Side-chain changes in a minibinder against a mycobacterial anti-sigma factor antagonist

The target is an anti-sigma factor antagonist from Mycobacteriaceae.

Target sequence: MQSLEVEHEVRGDAILVSVKGDVDSLSVDALNTHLAKARDDALGQSSHLVVVDLSGVTYFGSAALNAVLSCYEDGAADGTVVVLVADQPYVLQPIEITRLDHVLQTHPTVEQALMRNGHDRDGRLTDGDGRTPR

Starting binder: MELSEEEREVKEELREIWKNLKPEDVKEFVKMLKERLEEGKLSEEEVYQEVAEYAFLFITFTDDLSDEEKQEIIELFDEVAEKVLGED

Modelled complex:
Amino acid sequence: MQSLEVEHEVRGDAILVSVKGDVDSLSVDALNTHLAKARDDALGQSSHLVVVDLSGVTYFGSAALNAVLSCYEDGAADGTVVVLVADQPYVLQPIEITRLDHVLQTHPTVEQALMRNGHDRDGRLTDGDGRTPR
Amino acid sequence: MELSEEEREVKEELREIWKNLKPEDVKEFVKMLKERLEEGKLSEEEVYQEVAEYAFLFITFTDDLSDEEKQEIIELFDEVAEKVLGED
């Protein structure tokens, strides 16, 4: 059984949430708790950006998708931008098949997510207002 | 209590995604679950549970659905799942 591990930290002008292991209906409450805290902490950072790094996830089912969608929706309500990092097909495919990639911005690496949504790398992006894809 | 402008825009986008959901999209989704079943990553019971959970996901995030529209989503997922999982 893959235990879920979630950590979050300040990275640049954003909050990075690192997710490892299985996200299922039994473990997802822990993820939701970290995501809520990350959104709150992101309001103290200049970009208002939360990067959810899913590259360490080993199971991504409906509970996981629900959690990231709820986080994205709650971010829109409270003024935070939520983006994802994933490169494995079993995370990307559920998002793409359900057409949720129109609302959930995904990047292959944390560095790319920060560059495209923050301004600490010569701010090509807006001040972290990621209401629309770039 | 009113939703924020941004929250309402997200809910509208999700509703448009649902309104454009077609049997072929649901078929592709169930095929993904069937592949995981064939790889031994899911049991047959878990596949049916995931189908139901995904239908509920769309109902939950798509505000203003009538009870009839919710039932249509459930029936669409169930019908496609039975067809796809029943094929050899």

The structures and binding effects here are model predictions, so experiments might show something different.

The first design makes S4->T and E13->Q in the binder, and predicted binding appears enhanced. T4, in a loop, grazes target A77 as well as A76, and Q13, in helix 1, adds a light touch on target H102 to those on Y72 and V103. Elsewhere, binder W18 gains a hydrogen bond to the backbone of target T98. Such faint contacts at the changed sites don't say which change helps. This becomes the working design.

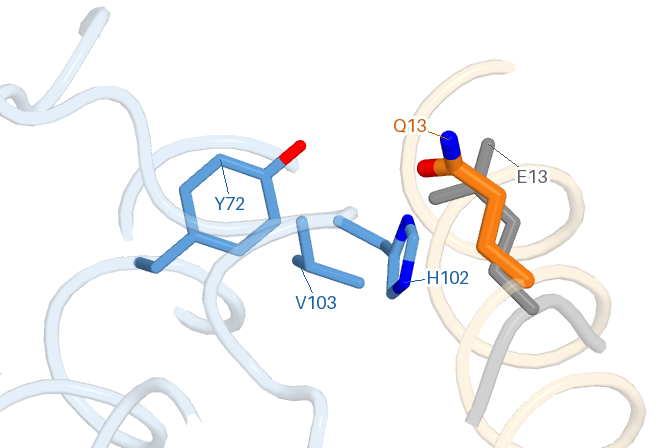
Binder E13->Q beside target Y72, H102 and V103, with the old side chain gray, the new one orange and target residues blue. Only one of the repeated predictions is pictured each time, with dashes for its possible hydrogen bonds; the description keeps to bonds found in a majority of the models.

It seems from the prediction that the K11->R, L42->K variant binds less strongly than the working design. Binder K11 forms a salt bridge with target E73, and loop residue L42 rests on target Y59. The variant has no reliable placement on the target. Arginine keeps the positive charge, so trading a hydrophobic leucine for lysine is the likelier problem. Neither change is kept.

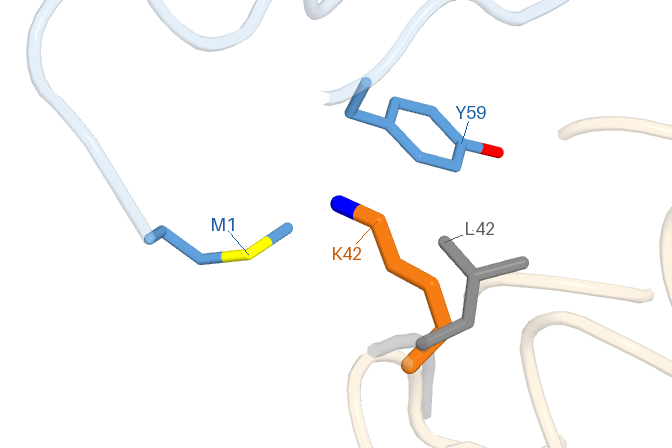
Binder L42->K near target M1 and Y59, with the variant overlaid on the earlier pose.

V10->K, N20->E and L57->S together give what is predicted to be a far poorer binder. Binder V10 lies against target Y72, E73 and A76, N20 only brushes target R99, and L57 in helix 3 covers target L65 and N66. No convincing complex forms. Two hydrophobic contact residues turn polar at once, which plausibly explains the drop, and the design is discarded.

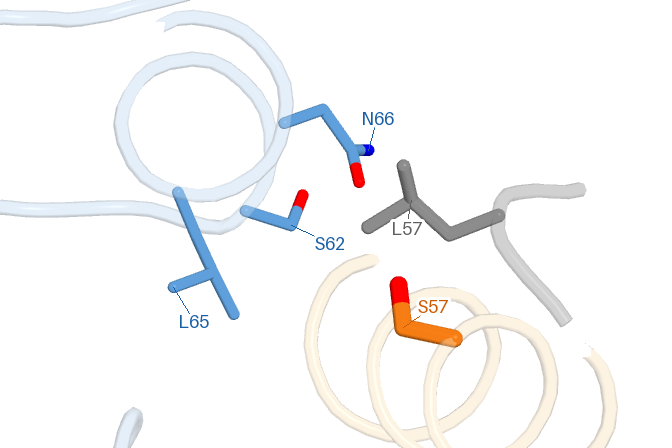
Binder L57->S with target S62, L65 and N66.

The binder with L14->Y and E50->Y is a much weaker predicted hit. Binder L14 fits against target L69 and V103, while E50 in helix 3 hydrogen bonds to target Y59 and S62, including the S62 backbone. The variant's position is uncertain. Tyrosine may be too bulky at 14, and at 50 it can hardly reproduce a carboxylate's hydrogen bonding. Both original residues stay.

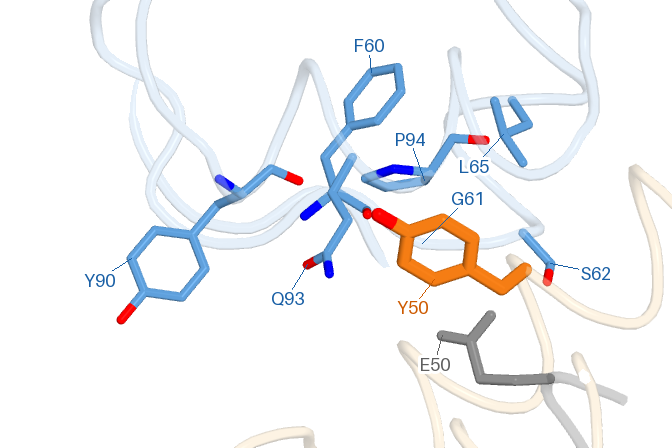
Binder E50->Y overlaid on the earlier pose, among target F60, G61, S62, L65, Y90, Q93 and P94.

Going by the model, I17->T, E50->V and F56->R probably leave the binder holding the target far less tightly, with no dependable pose. Binder I17 sits against target R99, H102 and V103, and threonine offers them less hydrophobic surface. Valine cannot make the side-chain hydrogen bonds of binder E50. Binder F56 hardly reaches target N66, though an arginine there could disturb the binder's own fold. All three are dropped.

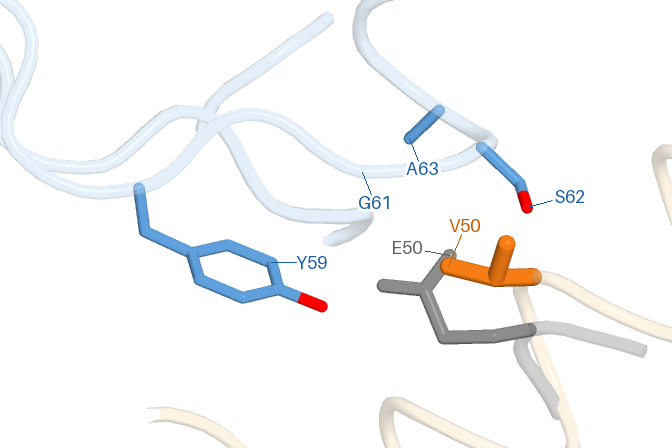
Binder E50->V overlaid on the earlier pose, near target Y59, G61, S62 and A63.

With D25->E and M32->F, both in helix 2, predicted binding appears diminished. Binder D25 pairs with target R99, and M32 lies across target Q93, P94 and I97. The variant doesn't settle into a clear pose. A longer acid may misalign the salt bridge, or a rigid ring may fit less well than flexible methionine. The working design stands.

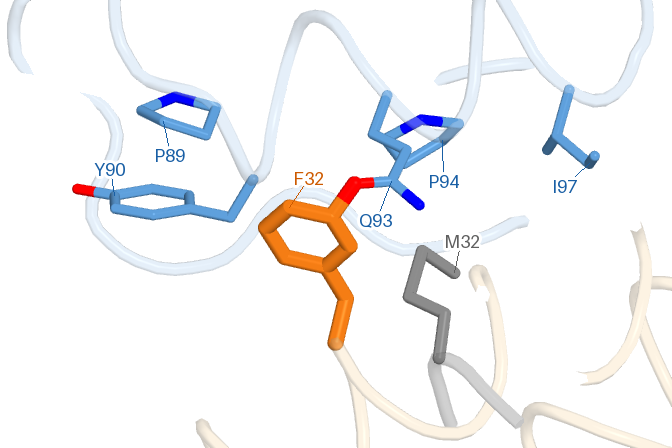
Binder M32->F with target P89, Y90, Q93, P94 and I97.

The W18->F, D25->N variant seems, as modelled, to bind less strongly, and its placement is unreliable. Binder W18 contacts target L69 and L100 and hydrogen bonds to the T98 backbone, but phenylalanine has no ring NH to donate. Asparagine at binder 25 lacks the charge to pair with target R99. Either loss could account for the result, and neither change carries forward.

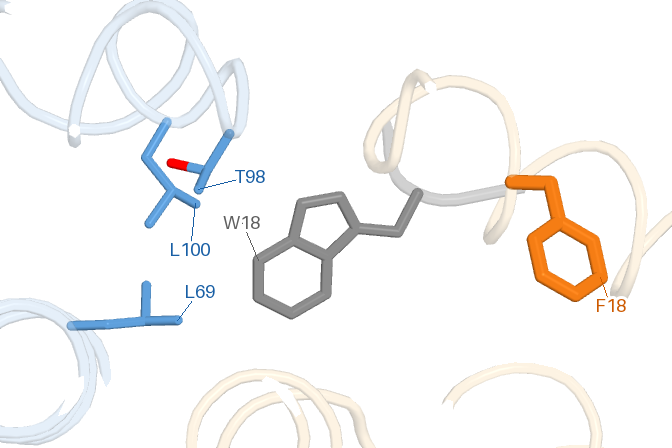
Binder W18->F overlaid on the earlier pose, beside target L69, T98 and L100.

Next come F29->H and Y54->F, which likely make a far poorer binder by prediction. Binder F29 presses on target I97 and T98, and Y54 also meets T98. No trustworthy pose remains. Histidine may be too polar for this patch. The tyrosine hydroxyl might matter too, although it has no evident hydrogen bond to the target. The pair is rejected.

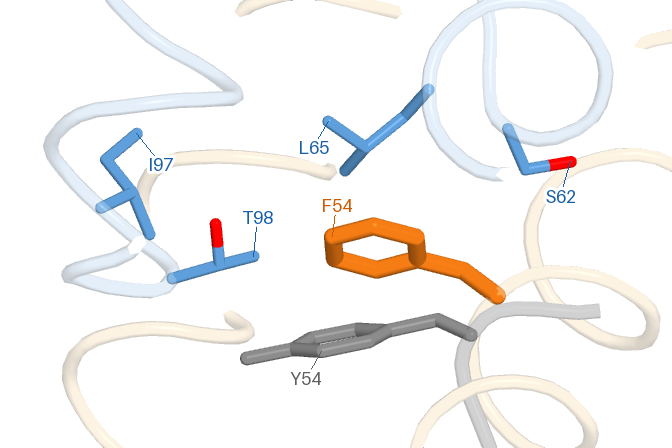
Binder Y54->F with target S62, L65, I97 and T98.

The binder carrying L14->I and F77->H comes out as a much weaker predicted hit, without a credible pose. Isoleucine branches closer to the backbone than leucine, which could spoil the fit of binder 14 against target L69 and V103. Binder F77, in helix 4, has no lasting target contact, so any harm there would presumably act through the fold. Neither is adopted.

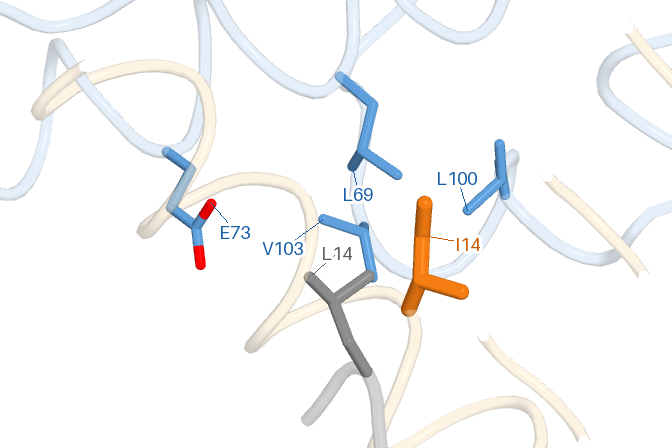
Binder L14->I overlaid on the earlier pose, near target L69, E73, L100 and V103.

E7->Q, K11->R and F29->I probably leave the binder gripping the target much more tightly, according to the model. Binder Q7 reaches target A76 as well as A77, and sheds a negative charge near the target's acidic E73 and D74. R11 keeps the salt bridge to target E73 and also lies against that residue. The smaller I29 keeps target I97 but gives up T98, which binder F58 now contacts, while binder Y54 picks up target S62. Better charge matching and repacking may both contribute. This is the new working design, and it suggests that L42->K caused the earlier trouble alongside K11->R.

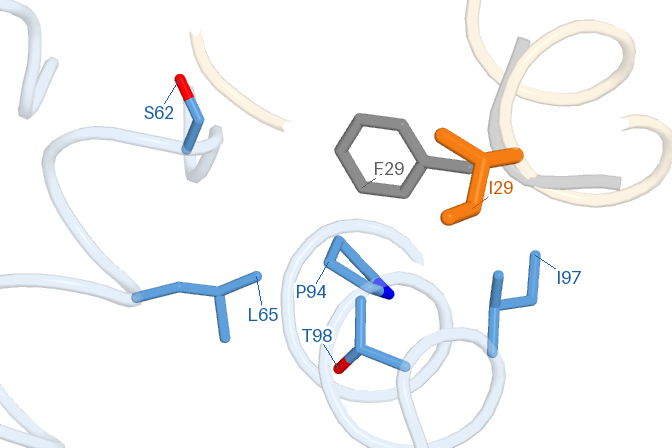
Binder F29->I with target S62, L65, P94, I97 and T98.

In the presence of I17->E, E28->Q and M32->R, computed binding appears diminished. Binder E17 hydrogen bonds to target H102 but loses isoleucine's contact with R99. Q28 skims target I97, as E28 does. R32 adds hydrogen bonds to target Q93 and the Y90 backbone, while binder R36 loses its own bond to that backbone. The new bonds may not repay the cost of pulling charged groups out of water. These changes are set aside.

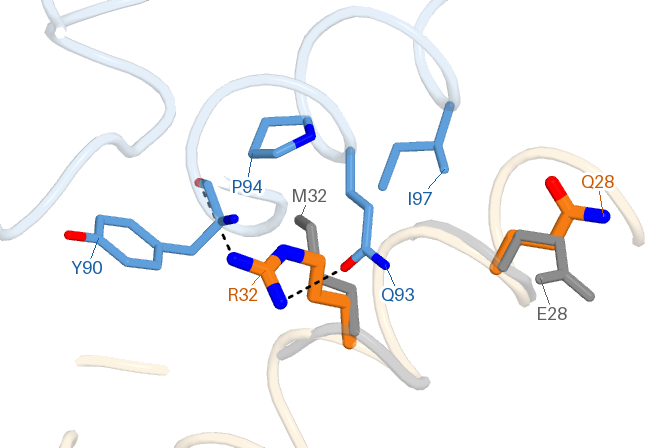
Binder M32->R and E28->Q with target Y90, Q93, P94 and I97.

It seems that the K41->Y, F61->L variant binds far less strongly in the model. Binder K41, in a loop, leans on target Y90, whereas Y41 finds no consistent partner. Binder F61 in helix 3 spans target N66, L69 and S70, and leucine reaches only L69. Both sites lose contact, so the cost is probably lost surface coverage. The working design is unchanged.

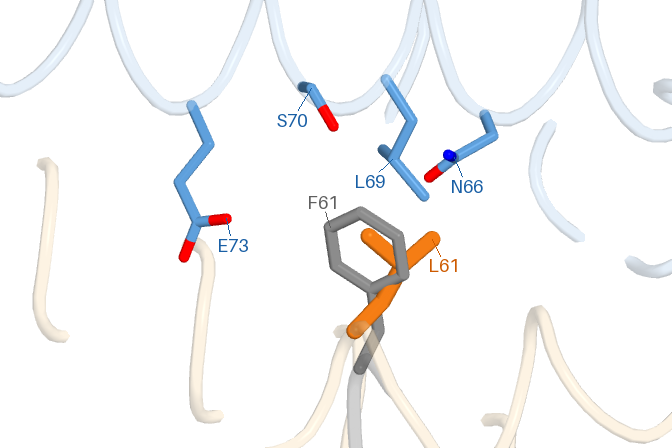
Binder F61->L with target N66, L69, S70 and E73.

With I17->E and E50->L, the prediction is a far poorer binder that has no clear pose. Glutamate replaces the hydrophobic side chain facing target R99 and H102, and leucine cannot hydrogen bond to target Y59 and S62. The previous design with I17->E still docks, which points toward the loss of binder E50, though the accompanying changes differ. Neither is kept.

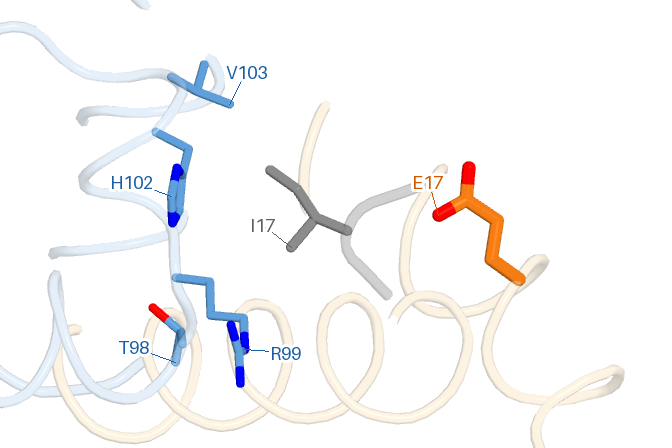
Binder I17->E overlaid on the earlier pose, near target T98, R99, H102 and V103.

The binder with D25->R, R36->F and F61->Q is computed to be a much weaker hit, and cannot be placed with confidence. Arginine at binder 25 would put a like charge opposite target R99. Binder R36 lies on target Y59 and hydrogen bonds to the F60 and Y90 backbones, which a phenylalanine side chain cannot do. Glutamine at binder 61 removes the ring covering target L69. Any of these could hurt, and all are dropped.

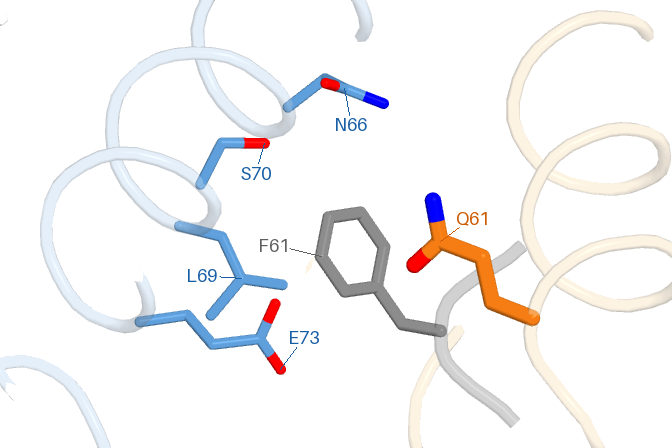
Binder F61->Q overlaid on the earlier pose, beside target N66, L69, S70 and E73.

In the prediction, W18->S and Y54->L leave the binder attached far less tightly, with its position in doubt. Binder W18 bonds to the target T98 backbone and touches L100, and Y54 covers target S62, L65 and T98. Shrinking both aromatics likely hollows out the interface around target T98, so both are retained.

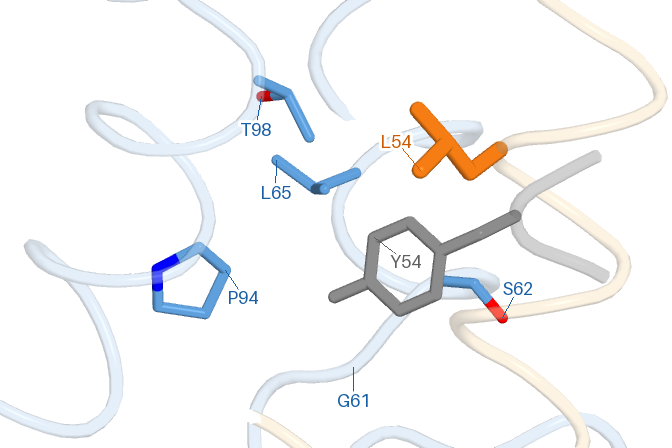
Binder Y54->L overlaid on the earlier pose, among target G61, S62, L65, P94 and T98.

With L33->V and K41->F, modelled binding appears enhanced. Binder 33, in helix 2, makes no sustained target contact before or after. F41 rests on target Y59, whereas the lysine rests on Y90. Binder R36 trades its bond to the target Y90 backbone for one to Q93, and binder L14 and L21 pick up target V103 and R99. Ring-on-ring contact is an appealing explanation, but the similar tyrosine at 41 finds no such contact, so V33 may matter too. This becomes the working design.

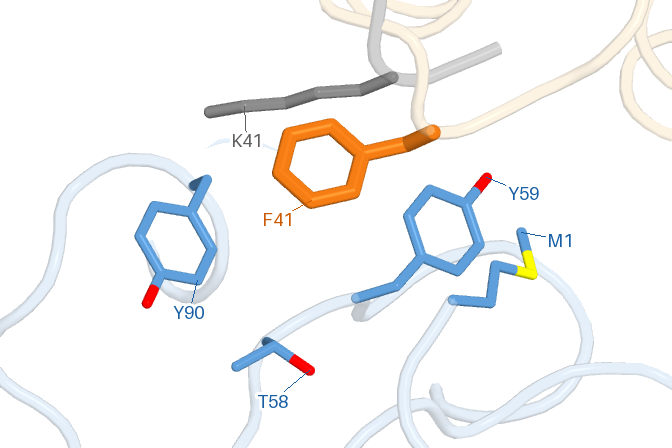
Binder K41->F with target M1, T58, Y59 and Y90.

The E6->N, I17->N variant seems to bind far less strongly, as predicted by the model. Binder N6 stays on target A76 and adds a hydrogen bond to its backbone. N17 hydrogen bonds to the target R99 backbone but loses isoleucine's close fit against R99 and H102, and binder L21 also leaves R99. That lost packing is the likelier cause, in line with the other polar replacements at 17. Neither change is kept.

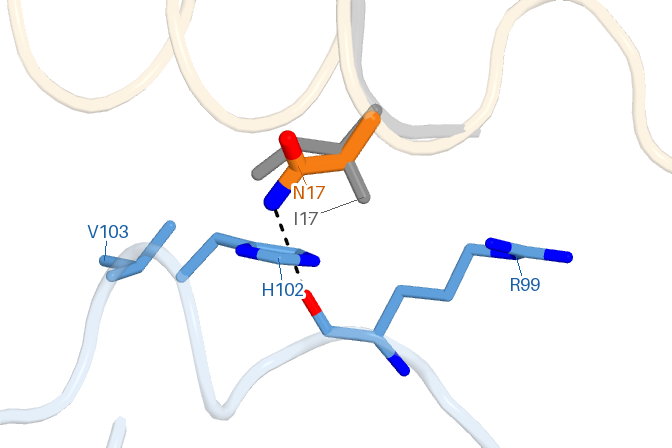
Binder I17->N with target R99, H102 and V103.

The best design overall carries S4->T, E7->Q, K11->R, E13->Q, F29->I, L33->V and K41->F. It is predicted to bind far better than the starting binder, with a confidently modelled interface.

Final binder: MELTEEQREVREQLREIWKNLKPEDVKEIVKMVKERLEEGFLSEEEVYQEVAEYAFLFITFTDDLSDEEKQEIIELFDEVAEKVLGED

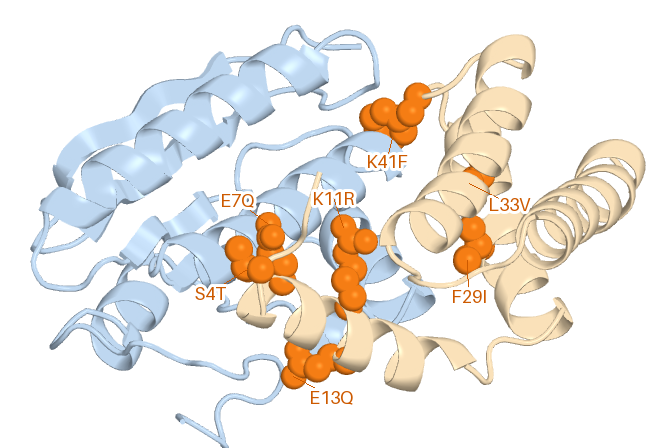
The whole final complex, with the target pale blue, the binder pale orange and side chains that differ from the start as orange spheres.

Since changes always come in groups, preferences at single positions are inferences. The predictions favor hydrophobic cover on the target's helical face: binder V10 on target Y72, L14 on L69 and V103, I17 on R99 and H102, I29 and M32 around I97, and L57 on L65. They favor large aromatics at binder W18, Y54 and F58 around target T98, and at F61 over target L69, with binder F41 and L42 against target Y59.

The favored polar partners are binder E50 for target Y59 and S62, D25 for target R99, R11 for target E73, R36 for target Q93 and a neutral Q7 near target D74. The predictions argue against replacing E50, shrinking W18, Y54 or F61, reshaping L14, or making the hydrophobic contact residues polar, even when that adds a hydrogen bond.